# Side-chain replacements in a minibinder against a YcfA family protein

The target is a YcfA family protein.

Target sequence: MPKLPAIEGDEFVKFLQKIGFEIIRTKGSHVRLKSKDGKYTTVPVHKNKILPKGLLRKIIREDLQIELNEFLRLYSDFKKGKK

Starting minibinder sequence: HHHQQQQLDELVDFLLNQFEELMAEGGDYDESYAAWKDLAENPSEATVKRQMKTLIRLKAELAAQQ

Modelled complex:
């Protein structure tokens, strides 16, 4: 299995926005997003805290519905463009 | 007029954080995620009561495995 990078929640929200999600609600420490094709996800955002790897895997597979390798390519491209 | 809703929101946030910790520390990720998702999508008093019981059970099960 490919190894997931350590990603903070706020970084992951920015990534999701880059790939077409928009924030539709923030409640407490949790941000809910919706993609243009109607997919929903929720991301915990805590100062300087890495997303639990188990949660990140589930979001990728169940909410984003993309293969882990495709996620890794998209995230790598996001990191390059951020600079 | 939204004070009860604010207390509910804080309990939901607390429980979400607890299941997130379980998913970071090893445990039954499938059940922790399902509980987490239920709270994130259906934040209500009934959901809080139900998932508080789930949290207590899962923490006890994890402790027994240690």
């Amino acid at each position: 299995m490919p190894k997931l990078p350590a990603i903070e929640g706020d970084e992951f929200v920015k990534f999701l926005q880059k790939i077409g999600f928009e924030i539709i609600r923030t409640k407490g420490s949790h941000v809910r997003l919706k993609s243009k094709d109607g997919k929903y996800t929720t991301v915990p955002v805590h100062k300087n805290k890495i997303l639990p790897k188990g949660l990140l895997r589930k979001i990728i597979r169940e909410d984003l519905q993309i293969e882990l390798n495709e996620f890794l390519r998209l995230y790598s491209d996001f990191k390059k463009g951020k600079k | 007029h939204h004070h009860q809703q604010q207390q509910l929101d804080e309990l939901v946030d607390f429980l979400l954080n607890q299941f997130e910790e379980l998913m970071a520390e090893g445990g039954d990720y499938d059940e922790s995620y399902a509980a987490w998702k239920d709270l994130a999508e259906n934040p209500s008093e009934a959901t809080v009561k139900r998932q508080m019981k789930t949290l207590i059970r899962l923490k006890a099960e994890l402790a027994a495995q240690q």

All structures and effects described here come from computational prediction and scoring of the interface, not from measurement.

## 1. E20->R and E41->K

With E20->R and E41->K, the binder scores below the starting design. Originally, E20 in its first helix hydrogen-bonds to target H30 and rests against target P44, while E41 in its second helix forms a salt bridge with target R32. The mutant cannot be placed reliably on the target. Repulsion between the new lysine and target R32 is plausible, but either charge reversal could be responsible.

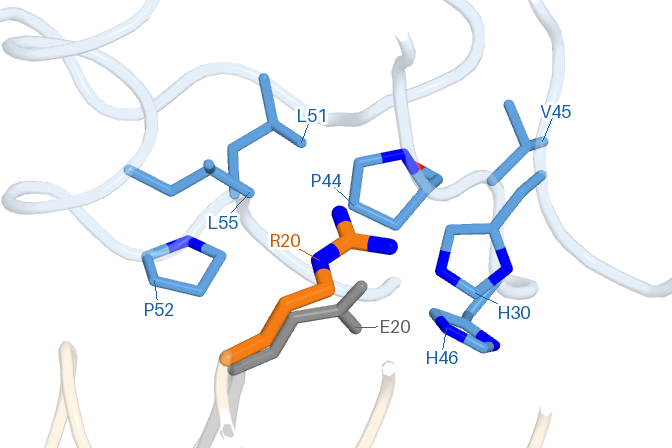
E20->R overlaid on the earlier pose, with the old side chain gray, the new one orange and target residues, including H30 and P44, blue. These views use one predicted model apiece and draw its polar contacts as dashes; the text counts only contacts that most of the models share.

## 2. E20->V and W36->Y

The replacements E20->V and W36->Y make the modelled interaction stronger. V20 gives up the hydrogen bond to target H30 but lies against target P44 and P52, whose rings suit a nonpolar neighbor. In the second helix, Y36 keeps the tryptophan's packing against target T42 and L55, and adds hydrogen bonds to target H30 and the backbone of target T42.

Elsewhere, binder N17 gains a hydrogen bond to target H30, binder Y33 reaches target I59, and the backbone of binder A40 bonds to target R25. Neither replacement can be credited alone, and both are carried forward.

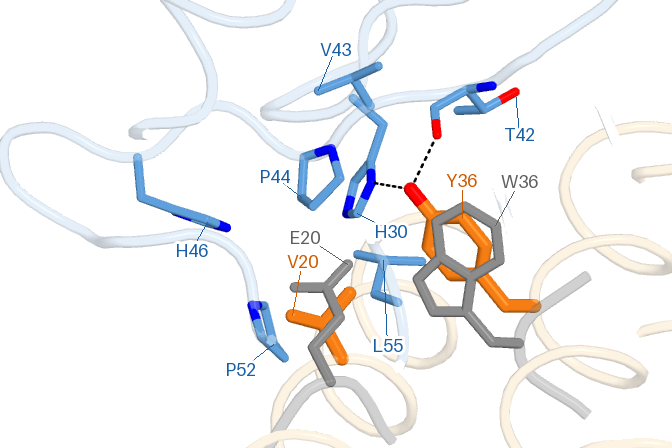
E20->V and W36->Y with target H30, T42, P44, P52 and L55.

## 3. A24->V and P43->K

Combining A24->V with P43->K is predicted to be strongly deleterious relative to the best design so far. Beforehand, A24 in the first helix sits against target P52, and binder loop residue P43 only grazes target K27. No dependable complex emerges afterward. Valine may crowd the target proline, or the loop may suffer from trading a rigid proline for a positive charge near target K27.

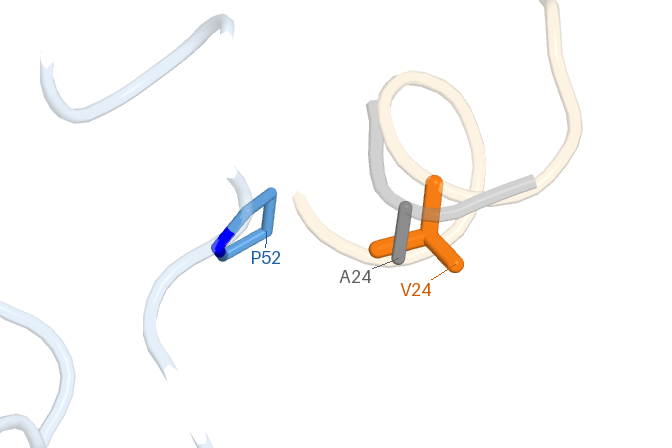
A24->V beside target P52.

## 4. K37->Y and E41->Q

The mutant carrying K37->Y and E41->Q in the second helix is inferior by the score. Binder K37 forms a salt bridge with target D63, which the uncharged tyrosine merely touches. Q41 hydrogen-bonds to target R32, where E41 now makes only marginal contact, but binder Y33 loses its packing against target I59 and E62. The losses probably outweigh the new bond.

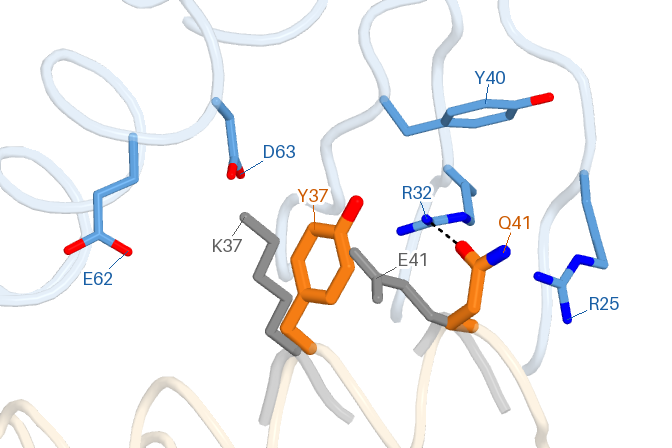
K37->Y and E41->Q with target R32, E62 and D63.

## 5. A40->K

With A40->K, the modelled interaction gets much weaker. A40, in the second helix, sets its methyl group against target T42 while its backbone hydrogen-bonds to target R25. The mutant has no trustworthy bound arrangement, suggesting that a long, charged side chain is hard to accommodate here.

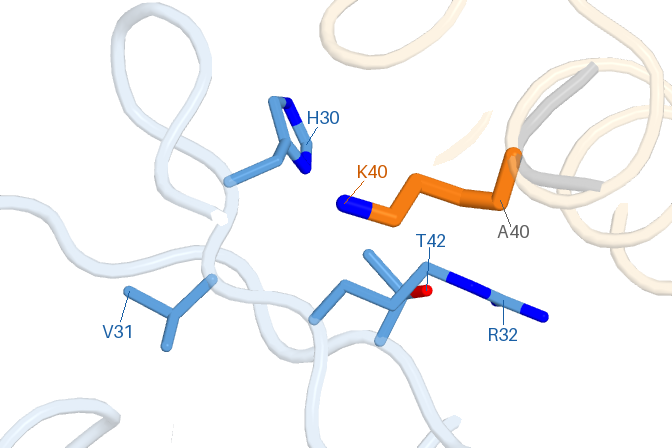
A40->K overlaid on the earlier pose, near target H30, R32 and T42.

## 6. Y33->E

The Y33->E mutant scores far below the best design so far. From the second helix, Y33 spreads across target L55, K58, I59 and E62 and hydrogen-bonds to target D63. Glutamate would remove the aromatic surface and bring negative charge toward the target's acidic residues, which may explain why the binder no longer docks convincingly.

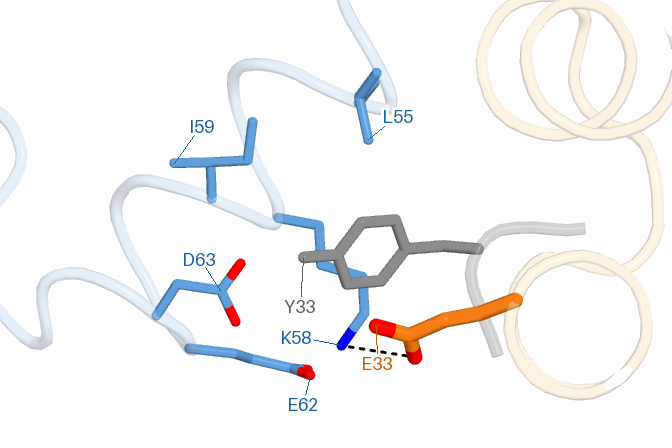
Y33->E among target L55, K58, I59, E62 and D63.

## 7. N17->D

N17->D is predicted to be beneficial. In the first helix, N17 hydrogen-bonds to target S29, H30 and H46. Aspartate keeps only the histidine bonds, and binder V20 gains contact with target L55. A carboxylate of nearly the same size as the amide may be a better acceptor for these histidines. D17 joins V20 and Y36 in the best design so far.

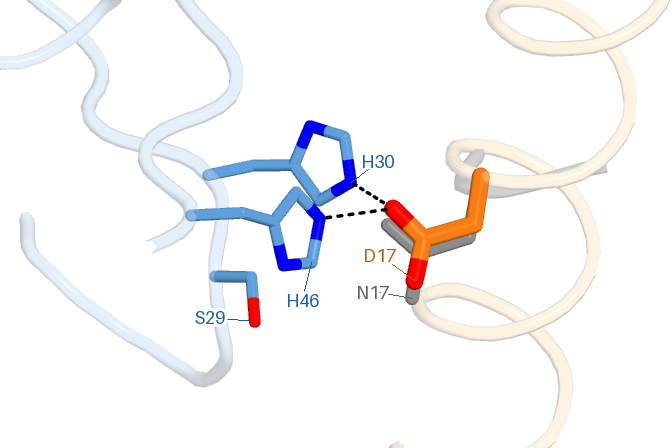
N17->D with target S29, H30 and H46.

## 8. D17->E

Lengthening the same side chain by D17->E weakens the modelled interaction. Glutamate touches and hydrogen-bonds to target H46 but loses the bond to target H30. A salt bridge between binder E21 and target K49 also disappears. Since the charge is unchanged, reach is the likely issue: aspartate seems better sized to engage both histidines.

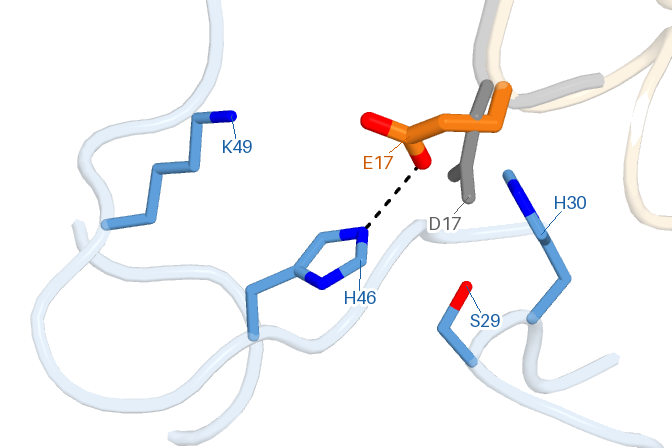
D17->E near target H30, H46 and K49.

## 9. Y33->R and A40->D

Together, Y33->R and A40->D give a mutant that is far inferior by the score. Its position on the target is uncertain, so only the old contacts offer clues. Arginine may cover target L55 and I59 less well than the tyrosine ring, while aspartate puts a charge where alanine meets target T42. Their effects cannot be separated.

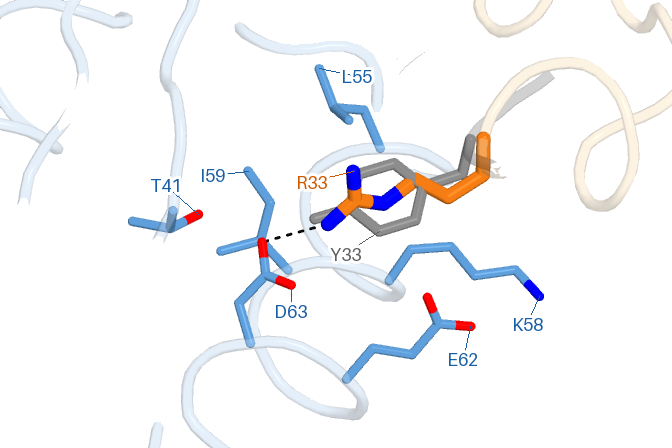
Y33->R with target L55, K58, I59, E62 and D63.

## 10. A24->F

On its own, A24->F is predicted to be highly deleterious. Alanine fits against target P52, whereas the phenylalanine mutant yields no reliable complex. Aromatic rings often stack well with proline, but this site may lack room for a large, rigid group.

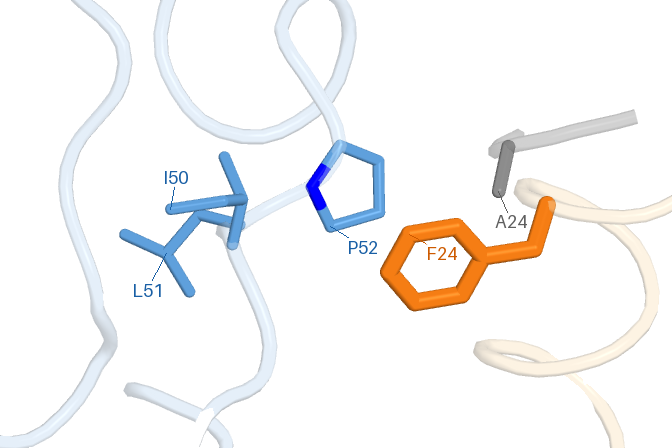
A24->F beside target I50, L51 and P52.

## 11. A40->E

After A40->E, the binder scores far below the best design so far. The alanine's contact with target T42 gives way to an unresolved binding arrangement. Because lysine and glutamate both fare badly here, size or the cost of burying a charge is a likelier cause than the sign of that charge.

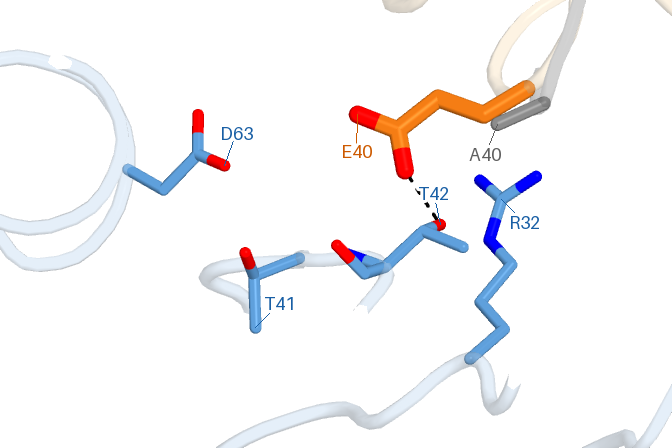
A40->E near target R32, T42 and D63.

## 12. A24->K and Y33->K

The modelled interaction becomes much weaker with A24->K and Y33->K. Lysines replace both the methyl group against target P52 and the ring over target L55 and I59, and no clear docking is predicted. Losing the ring would fit the earlier results at binder position 33, although this pair does not isolate it.

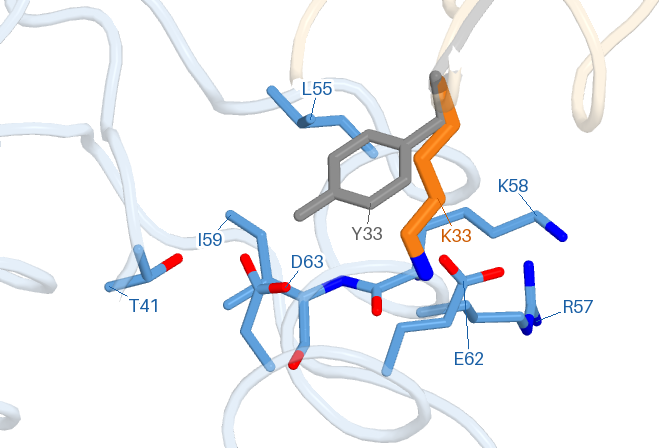
Y33->K overlaid on the earlier pose, among target L55, K58, I59 and E62.

## 13. E21->L and D30->E

A mutant with E21->L and D30->E scores below the best design so far. In the first helix, L21 loses the salt bridge to target K49 and finds no lasting contact in exchange. In the second, E30 preserves the aspartate's salt bridge to target K58 but comes close to the negative charge of target E62. Both lost attraction and added repulsion may contribute.

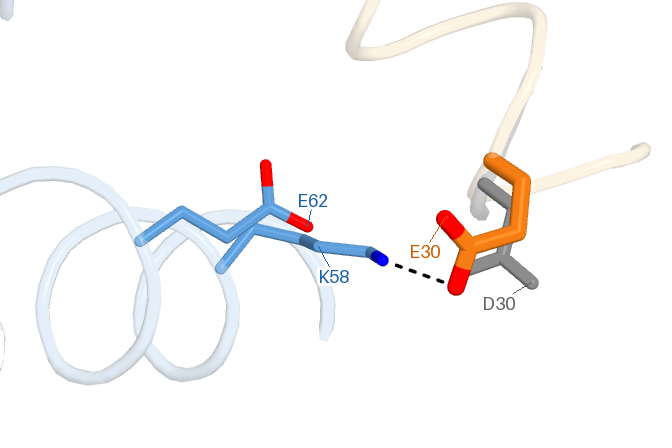
D30->E with target K58 and E62.

## 14. L16->D

The replacement L16->D greatly weakens the modelled interaction. L16, in the first helix, lies against target H30, and the aspartate mutant cannot be positioned with confidence. Although aspartate suits neighboring binder position 17, this position appears to need a nonpolar surface that fits the histidine ring.

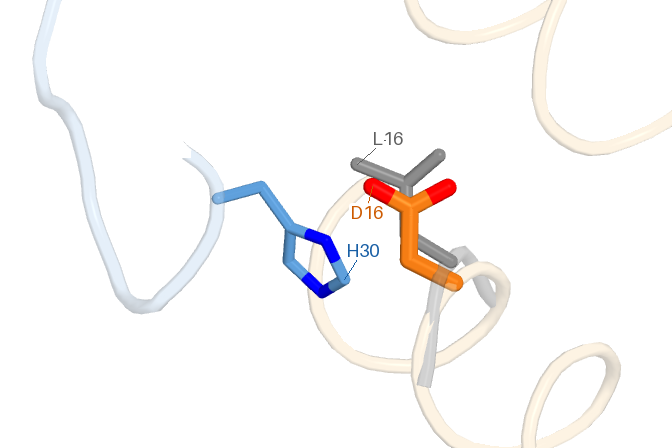
L16->D overlaid on the earlier pose, beside target H30.

## 15. A24->T and Y36->V

Pairing A24->T with Y36->V is predicted to be severely deleterious, and leaves no dependable model of the complex. Valine lacks the tyrosine's reach and the hydroxyl that bonds to target H30 and the backbone of target T42. Threonine adds a branched, polar group beside target P52. Both are also relatively poor helix formers, so several causes are possible.

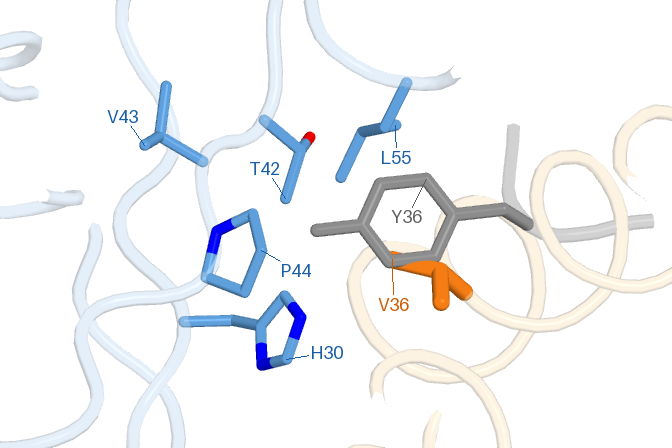
Y36->V with target H30, T42 and L55.

## 16. E21->W and A24->K

With E21->W and A24->K, the mutant is inferior by the score. W21 forfeits the salt bridge to target K49 and makes no persistent contact, while K24 still touches target P52. Binder P43 settles against target K27, but binder V20 loses target L55.

Position 24 can therefore hold a longer residue, perhaps because lysine bends where phenylalanine cannot. This also points to Y33->K as the main liability in mutant 12.

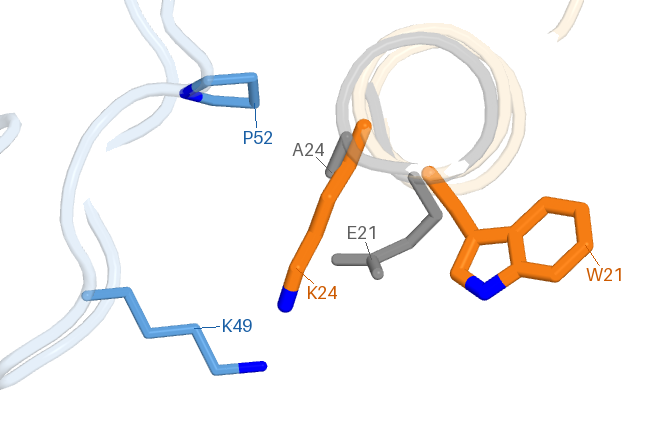
E21->W and A24->K with target K49 and P52.

## 17. L16->F

The L16->F mutant scores far below the best design so far. Phenylalanine preserves the nonpolar character of the leucine against target H30, yet no convincing complex results. Hydrophobicity alone seems insufficient, and the ring may be too bulky for the space.

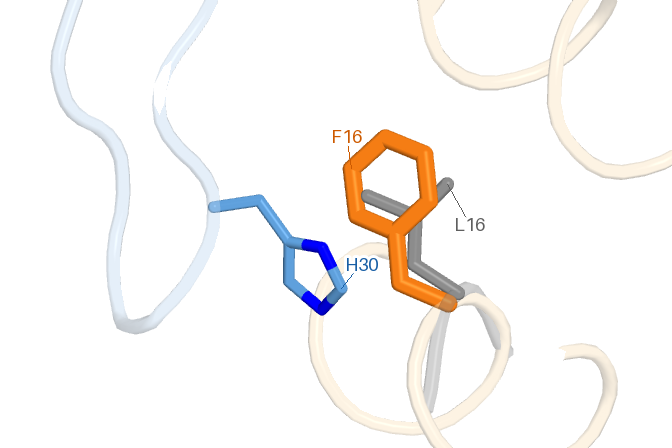
L16->F beside target H30.

## 18. D9->L and L16->V

Introducing D9->L and L16->V into the first helix makes the modelled interaction much weaker, with no well-defined docking. Leucine cannot reproduce the salt bridge from binder D9 to target K27, and valine may fall short of target H30, which L16 touches. Either loss could account for the result.

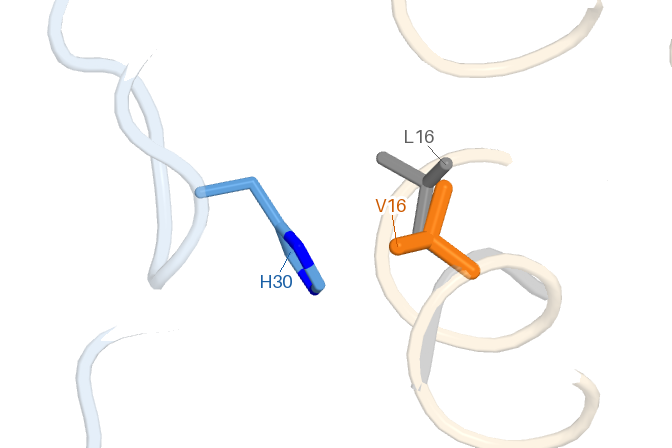
L16->V overlaid on the earlier pose, next to target H30.

## 19. Y29->V

Y29->V gives a mutant that is far superior by the score, and it is kept. In the second helix, Y29 contacts target G54, whereas valine contacts both G54 and K58 of that target helix. Glycine leaves a shallow surface against which a compact side chain may sit more comfortably, although the added contact only partly explains so large a gain.

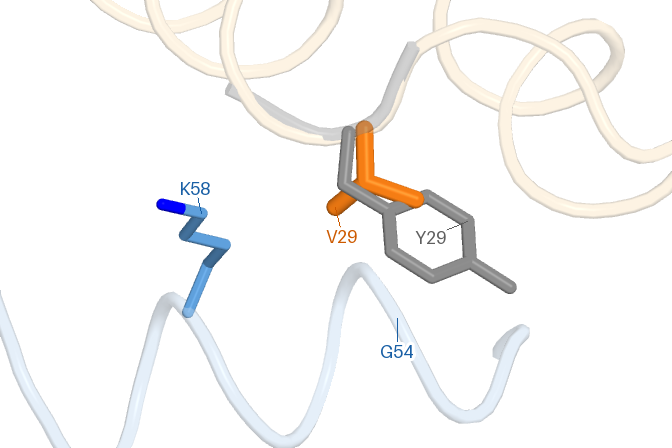
Y29->V with target G54 and K58.

## What the target wants from a binder

The best design overall carries N17->D, E20->V, Y29->V and W36->Y. It scores far above the starting design, and its interface is predicted with confidence.

Final sequence: HHHQQQQLDELVDFLLDQFVELMAEGGDVDESYAAYKDLAENPSEATVKRQMKTLIRLKAELAAQQ

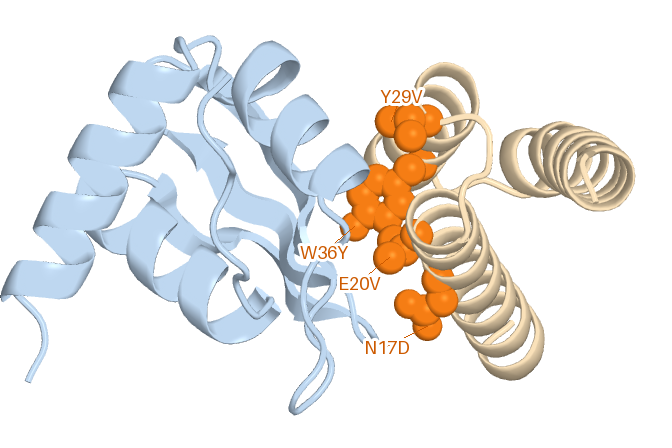
The final complex, with the target pale blue, the binder pale orange and side chains that differ from the start shown as orange spheres.

The predictions favor closely fitted nonpolar and aromatic side chains. In the binder's first helix, L16 meets target H30, while V20, M23 and A24 together cover target P44, P52 and L55. In the second, compact V29 lies against target G54 and K58, and small A40 against target T42. Tyrosines combine packing with hydrogen bonding: binder Y33 covers target L55 and I59 and bonds to target D63, while binder Y36 engages target H30 and T42. The support for V20 and Y36 comes from their introduction as a pair.

Around this packing, the predictions favor a short acidic residue at binder position 17 for target H30 and H46, along with complementary charges. Binder D9, E21 and D30 pair with target K27, K49 and K58, respectively, and binder K37 with target D63. Binder D13 bonds to the backbone of target S29, though neither it nor M23 is tested by replacement.

The clearest predicted liabilities in the binder are aspartate or phenylalanine at 16, a bulky ring at 24, a charged residue in place of Y33, and long, charged side chains at 40. Mutants that lengthen D17 or give up the salt bridges of E21 or K37 also score lower, though less severely.